Nanobody variants against a bacterial thioredoxin

The target is thiol reductase thioredoxin from Pseudomonadota.

Target sequence: MTMPDSVIPERSELDDSQGPTVVEFGTPWCGYCKAAQPLIDEVIGQASGVWHVRVEDGKGKRLGRSYQVRLWPTLIFLKDGQEQARCVRPESRQALETALERILHNDS

Starting nanobody, numbered sequentially along the chain: EVQLVESGGGLVQPGRSLTLSCAASGFTAYNNWVGWYRQAPGKQRELVAAIGRTRTSLADSVKGRFTISRDNAKNSIYLQMNSLRPEDTALYYCASDLLTGYYDYWGQGTQVTVSS

Predicted complex (target, then binder):
């Protein structure tokens, strides 16, 4: 089961969004995606207030190309529509936590 | 823990209305997507409606009769079913793959039966 294309936001909606957003690109059959899922769930799934958009990517899909996604999974971390970090095939909790912190905190 | 609990099903006459509810816990529906699915006996499970933060969608077979909405305060998703027909008879589930996409989360389902 994947998020239906009809409810996936367009690039312009992401660019105009406010607050923290994580856009995850991948496929259900991707081995790297499956291997990373427990880690992504643990770190990103527990973050309240984050708009998480899971996008099935592939040939002919424009949203991933607009972010220059080349490998799966790739997570794009946005704050107010601006990319602050990305994780490509994340292998550590720390990598995801560092990226997430860039979009959850205002400098104090 | 993620949970999805459907309610509101029942036996109704053709042409009547029902409202299904999906109470979500363990995640925020506003920050994710939730779909309503249905499965009639002997048929494949089909997506009926979906709601994300900013967009909704309806299957062609229910457009003009069903609507989907979300109450952020109650973290609940509703399927308003109007002008019900016998072919709408099915077990209705709410579901999401949430942030992980690896784990599918389903409710137990609520039965809707449309019969004279």

All structures and binding outcomes here are computed predictions, not measurements.

Does Arg53 to Val make the nanobody a weaker binder? Yes, it is predicted to be far weaker. In the starting design, the first baseline, this CDR2 arginine rests against target Trp51. With valine, no reliable binding position emerges, perhaps because a short side chain cannot cover the indole ring.

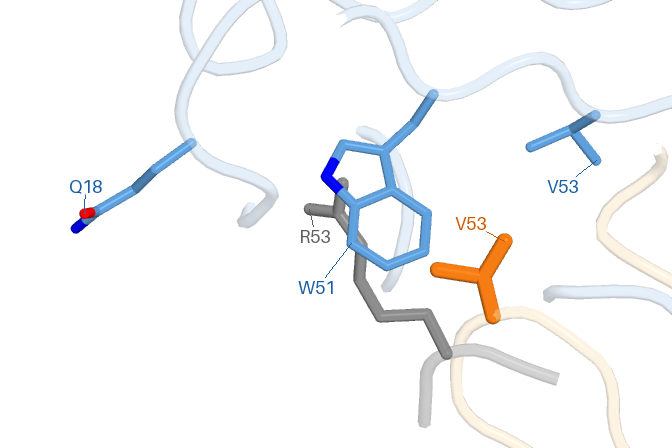
Arg53 to Val near target Gln18, Trp51 and Val53, with the old side chain gray, the new one orange and target residues blue. Throughout, dashed lines are the polar contacts of just the one model drawn; the discussion ignores those that don't recur across predictions.

Does the Trp33 to Val variant bind less or more avidly than the baseline? More avidly, by prediction. In CDR1, tryptophan lies across target Met1, Thr2, Met3 and Pro4. Valine keeps Met3 and reaches Val7 as the nanobody shifts. Binder Ala95 and Asp104 leave target Met1, while binder Tyr102 gains target Thr27, Pro28 and Cys33. A compact hydrophobic group may allow better seating. This becomes the baseline.

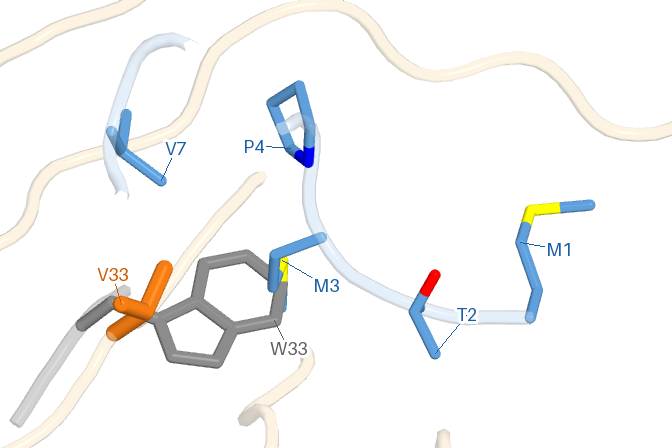
Trp33 to Val with target Met1 through Pro4 and Val7.

Do Ala95 to Trp, Leu98 to Gln and Gly101 to Tyr together favour binding or disfavour it? They strongly disfavour predicted binding. The original CDR3 residues only graze the target, and the variant has no convincing docked structure. Two new rings may crowd the loop, but no mutation can be singled out.

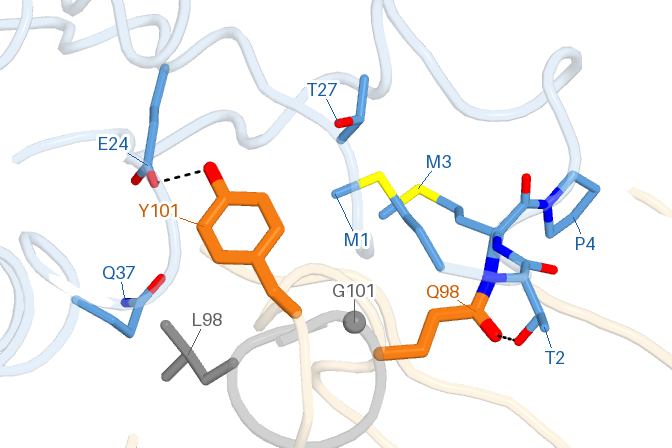
Gly101 to Tyr and Leu98 to Gln with target Met1 through Pro4, Glu24, Thr27 and Gln37.

Is Gly35 to Phe with Tyr102 to Met an improvement or a regression? Neither; predicted binding is on par, and the baseline stays. In CDR3, Tyr102 hydrogen-bonds to target Glu24 and contacts Thr27, Pro28, Cys33, Gln37 and Arg54, whereas methionine finds no lasting partner. Binder Ala50 also leaves target Pro4. New packing of binder Phe35 and Asp97 against target Met3 may offset these losses.

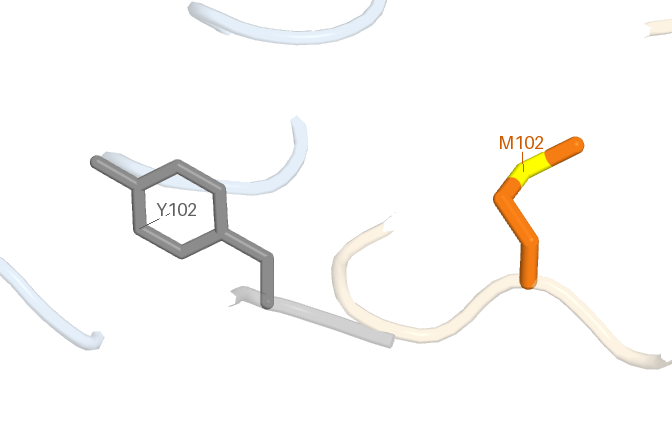
Tyr102 to Met, with the old binder overlaid on the new pose and no target residue close enough to draw.

How do Gly26 to Tyr, Thr28 to Val and Ser57 to Asp affect binding? They are predicted to disfavour it greatly, leaving no credible complex. The two CDR1 positions have little or no target contact, but Ser57 in CDR2 hydrogen-bonds to target Ser6. Disturbing that bond is a possible, unisolated cause.

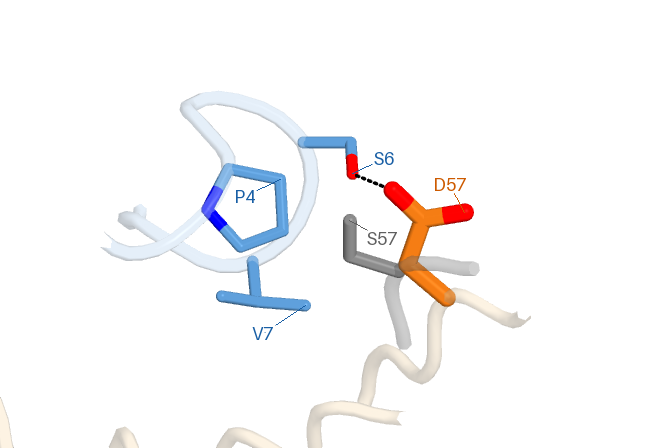
Ser57 to Asp beside target Pro4, Ser6 and Val7.

Is the Val33 to Ala variant worth pursuing? No, it is expected to bind worse. Alanine keeps target Met3 but loses Val7. Although binder Ala50 picks up that valine, binder Asn31 loses its contact with target Val50 and its backbone hydrogen bond with His52. With both tryptophan and alanine behind valine, an intermediate size seems to fit best.

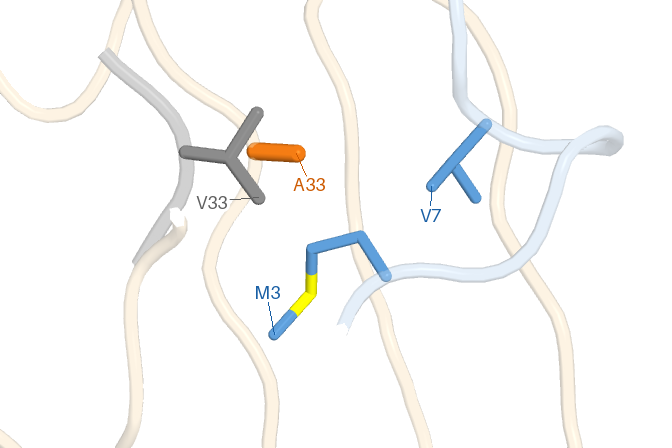
Val33 to Ala beside target Met3 and Val7.

Do Asp97 to Ser and Tyr103 to Glu weaken binding? Yes, predicted binding falls sharply. In the baseline's CDR3, Asp97 makes a backbone hydrogen bond to target Arg54, while Tyr103 contacts target Gln37 and hydrogen-bonds to Asp41. The variant cannot be placed reliably. Glutamate might repel Asp41, though either mutation could contribute.

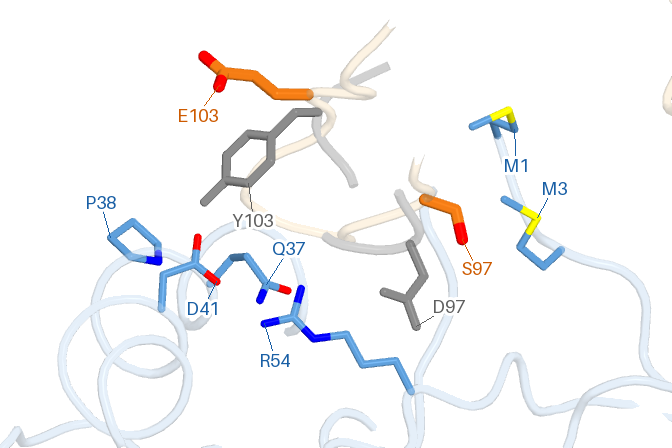
Asp97 to Ser and Tyr103 to Glu with target residues including Gln37, Asp41 and Arg54.

Does the Thr56 to Ile variant bind less or more avidly? Less avidly, as modelled. Either side chain at this CDR2 position merely brushes target Val7, so local contacts do not explain the decline. Elsewhere, binder Tyr102 loses its packing against target Gln37 and Arg54.

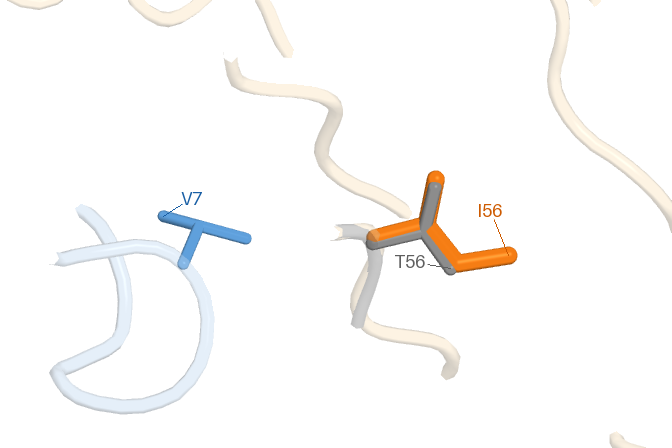
Thr56 to Ile beside target Val7.

Does Arg55 to Ala favour binding or disfavour it? It heavily disfavours computed binding. This CDR2 arginine lies against target Val7 and forms salt bridges with Glu10 and Glu13. Alanine has neither the reach nor the positive charge, which probably explains why no dependable complex emerges.

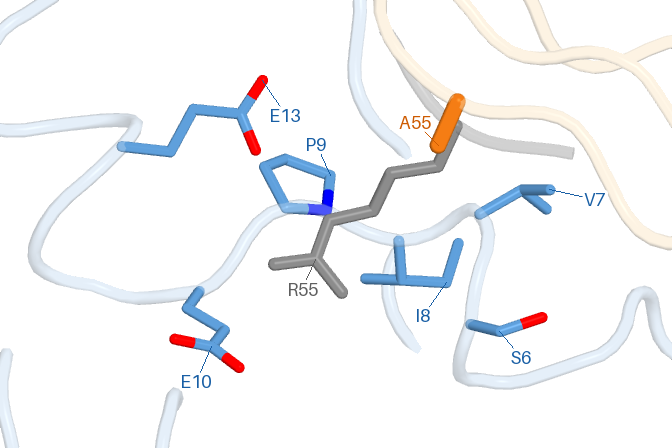
Arg55 to Ala with target Ser6 through Glu10 and Glu13.

Is Tyr103 to Ile an improvement or a regression? Neither; it is predicted to bind about equally and is not kept. This CDR3 residue trades target Gln37 and Asp41 for packing against Met1, Thr2 and Met3, plus a backbone hydrogen bond with Met1. Binder Tyr102 also sheds some contacts, and gains and losses appear to cancel.

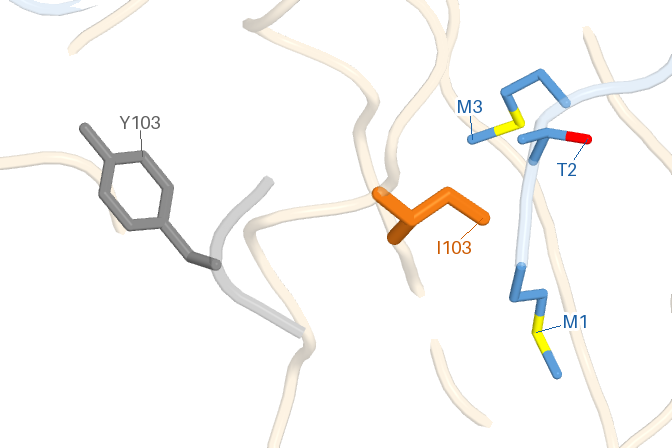
Tyr103 to Ile near target Met1, Thr2 and Met3, with the old binder overlaid on the new pose.

What do Ser57 to Arg and Tyr102 to Leu do for binding? They strongly disfavour it in the prediction, and the docking becomes uncertain. Both remove hydroxyl-bearing residues that hydrogen-bond to the target, at Ser6 and Glu24 respectively. Since an earlier variant tolerates losing Tyr102, suspicion leans toward the bulky arginine.

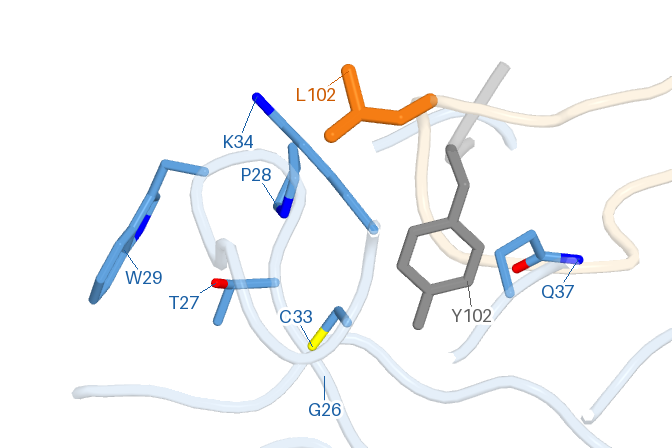
Tyr102 to Leu with target residues including Thr27, Pro28, Cys33 and Gln37.

Is Arg55 to Ser with Tyr102 to Glu worth pursuing? No, predicted binding is far worse, with no trustworthy fit. Serine cannot form salt bridges with target Glu10 and Glu13, and glutamate puts negative charge where tyrosine meets target Glu24. The Arg55 to Ala result suggests that losing arginine could suffice.

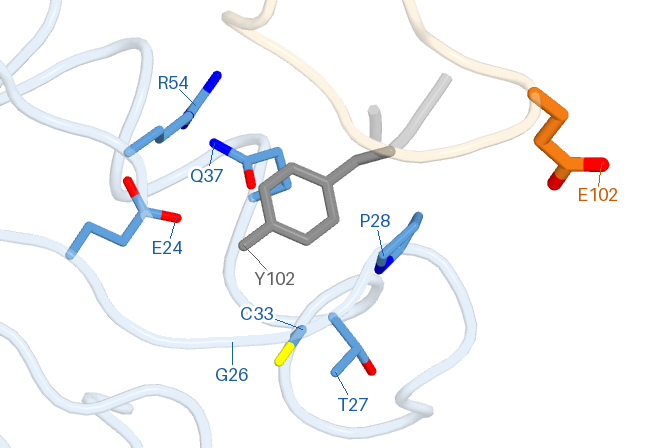
Tyr102 to Glu near target Glu24, Gln37 and Arg54, with the variant overlaid on the earlier pose.

Do Arg53 to Ile, Thr54 to Ser and Thr56 to Ile make a weaker binder? Yes, much weaker by prediction, with no settled binding position. These CDR2 threonines only skim target Glu13 and Val7, while the arginine covers target Trp51. Replacing Arg53 and introducing Ile56 each hurt separately, so both may contribute here.

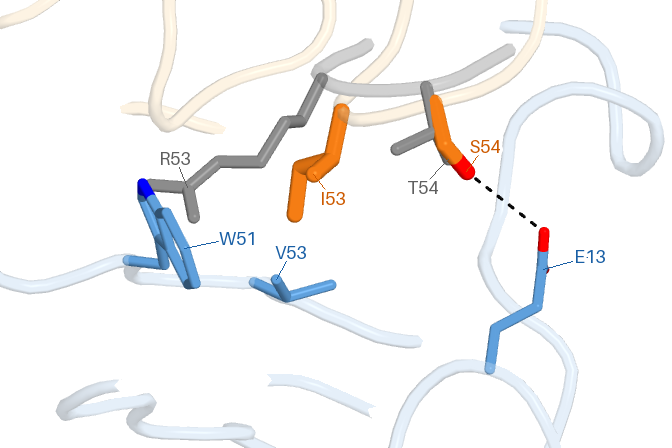
Arg53 to Ile and Thr54 to Ser with target Glu13, Trp51 and Val53.

Does the variant with Val34 to Leu, Leu98 to Gln and Tyr102 to Ser bind less or more avidly? It is predicted to bind more avidly and becomes the baseline. Position 34 in CDR1 still only grazes target Met3. In CDR3, Gln98 replaces glancing contacts with a hydrogen bond to target Gln37, while Ser102 gives up the tyrosine's contacts. Binder Asn32 now hydrogen-bonds to target Arg54, and binder Asp97 and Leu99 meet target Met3 and Glu24 respectively. Removing the ring may admit these neighbours, but the credit belongs to the set.

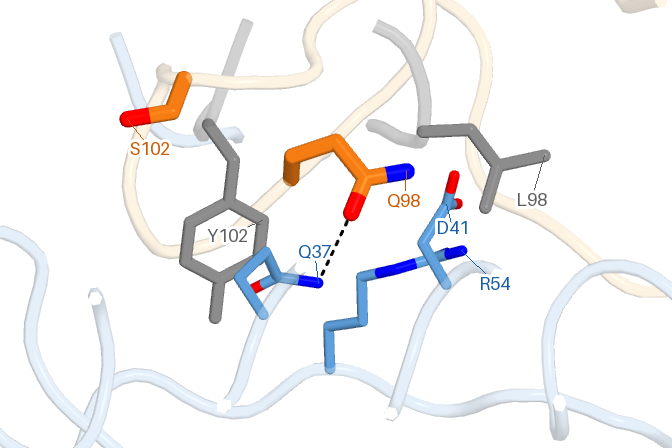
Tyr102 to Ser and Leu98 to Gln near target Gln37, Asp41 and Arg54, with the old binder overlaid on the new pose.

Does Arg55 to Tyr favour binding or disfavour it? It greatly disfavours modelled binding, leaving no reliable complex. Arginine lies along target Ser6 and Val7 and pairs with Glu10 and Glu13. Tyrosine is large but neutral, so bulk apparently cannot replace charge.

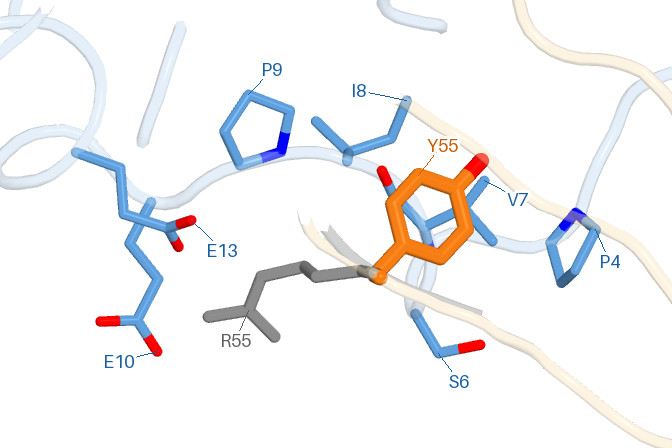
Arg55 to Tyr near target Val7, Glu10 and Glu13, with the variant overlaid on the earlier pose.

Are Asn32 to Gln, Arg53 to Asp and Ser96 to Phe an improvement or a regression? A large predicted regression, without a convincing fit. In the baseline, Asn32 hydrogen-bonds to target Arg54, Arg53 rests on target Trp51 and Ser96 brushes target Met3. Short, acidic aspartate probably suits the indole poorly, though the other mutations may also hurt.

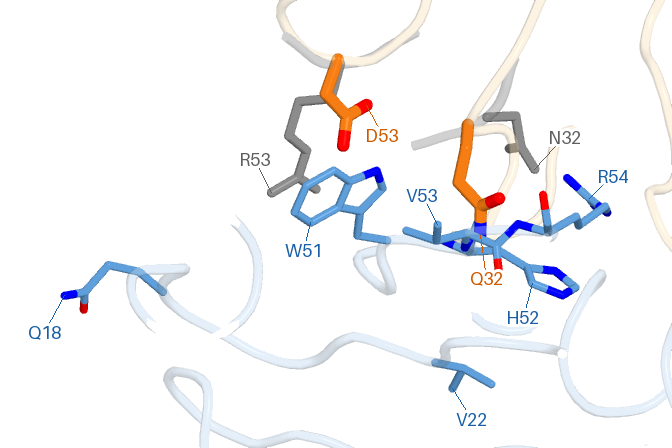
Asn32 to Gln and Arg53 to Asp near target Trp51 through Arg54, with the variant overlaid on the earlier pose.

How do Asn32 to His and Gln98 to Arg affect binding? They strongly favour it in the prediction, and both are carried forward. As the nanobody shifts, His32 in CDR1 exchanges the hydrogen bond to target Arg54 for packing against His52. Arg98 in CDR3 leaves target Gln37, lies against Gly45 and hydrogen-bonds to the backbone of helical Asp41 and Gly45. Binder Asp97 moves its packing from target Met3 to Arg54. Arginine's reach and hydrogen-bond donors plausibly suit those backbone carbonyls, but neither mutation is tested alone.

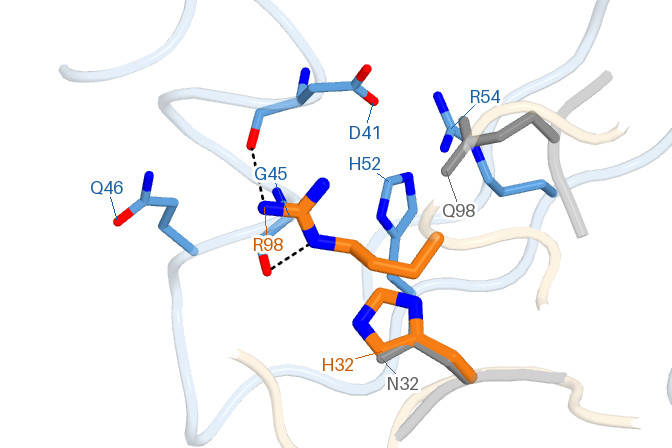
Gln98 to Arg and Asn32 to His near target Asp41, Gly45, His52 and Arg54, with the old binder overlaid on the new pose.

Is Arg53 to Asn with Ser57 to Leu worth pursuing? No, it is expected to bind far worse, and its placement is unresolved. Asparagine probably covers less of target Trp51, and leucine has no hydroxyl to offer target Ser6.

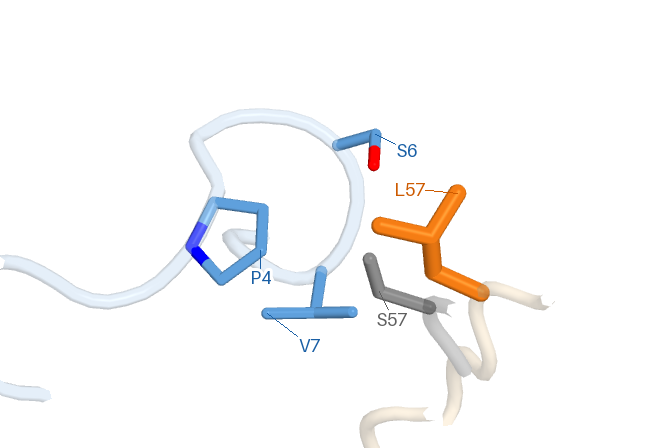
Ser57 to Leu beside target Pro4, Ser6 and Val7.

The best design overall carries His32, Val33, Leu34, Arg98 and Ser102. It is predicted to bind far better than the start, with a confidently modelled interface.

Final sequence: EVQLVESGGGLVQPGRSLTLSCAASGFTAYNHVLGWYRQAPGKQRELVAAIGRTRTSLADSVKGRFTISRDNAKNSIYLQMNSLRPEDTALYYCASDRLTGSYDYWGQGTQVTVSS

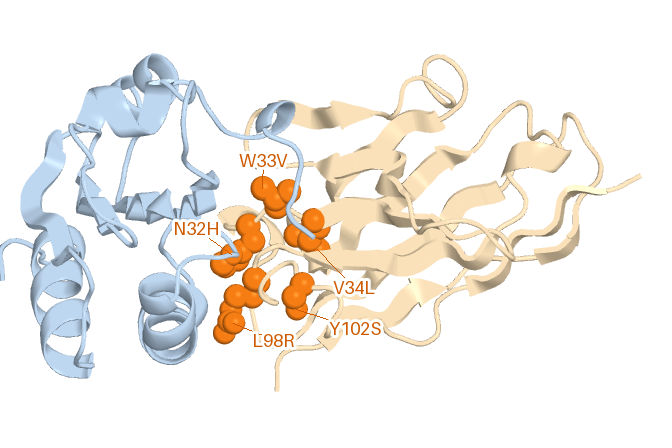
The final complex, with the target pale blue, the binder pale orange and side chains that differ from the start as orange spheres.

The predictions favour a binder whose CDR2 keeps Arg53 against target Trp51, positively charged Arg55 at target Glu10 and Glu13, and probably small, polar Ser57 at target Ser6. In CDR1, they favour a medium hydrophobic residue at 33 for target Met3 and Val7, with Asn31 pairing its backbone with target His52. His32 and Arg98 are favoured as a pair, supplying a ring for target His52 and a long hydrogen-bond donor for the backbone at target Asp41 and Gly45. Binder positions 102 and 103 need not be aromatic. The predictions argue against shortening Arg53, neutralising Arg55 or making position 33 very large or very small and, less certainly, against bulk or charge at 57 and large rings at 95 or 96.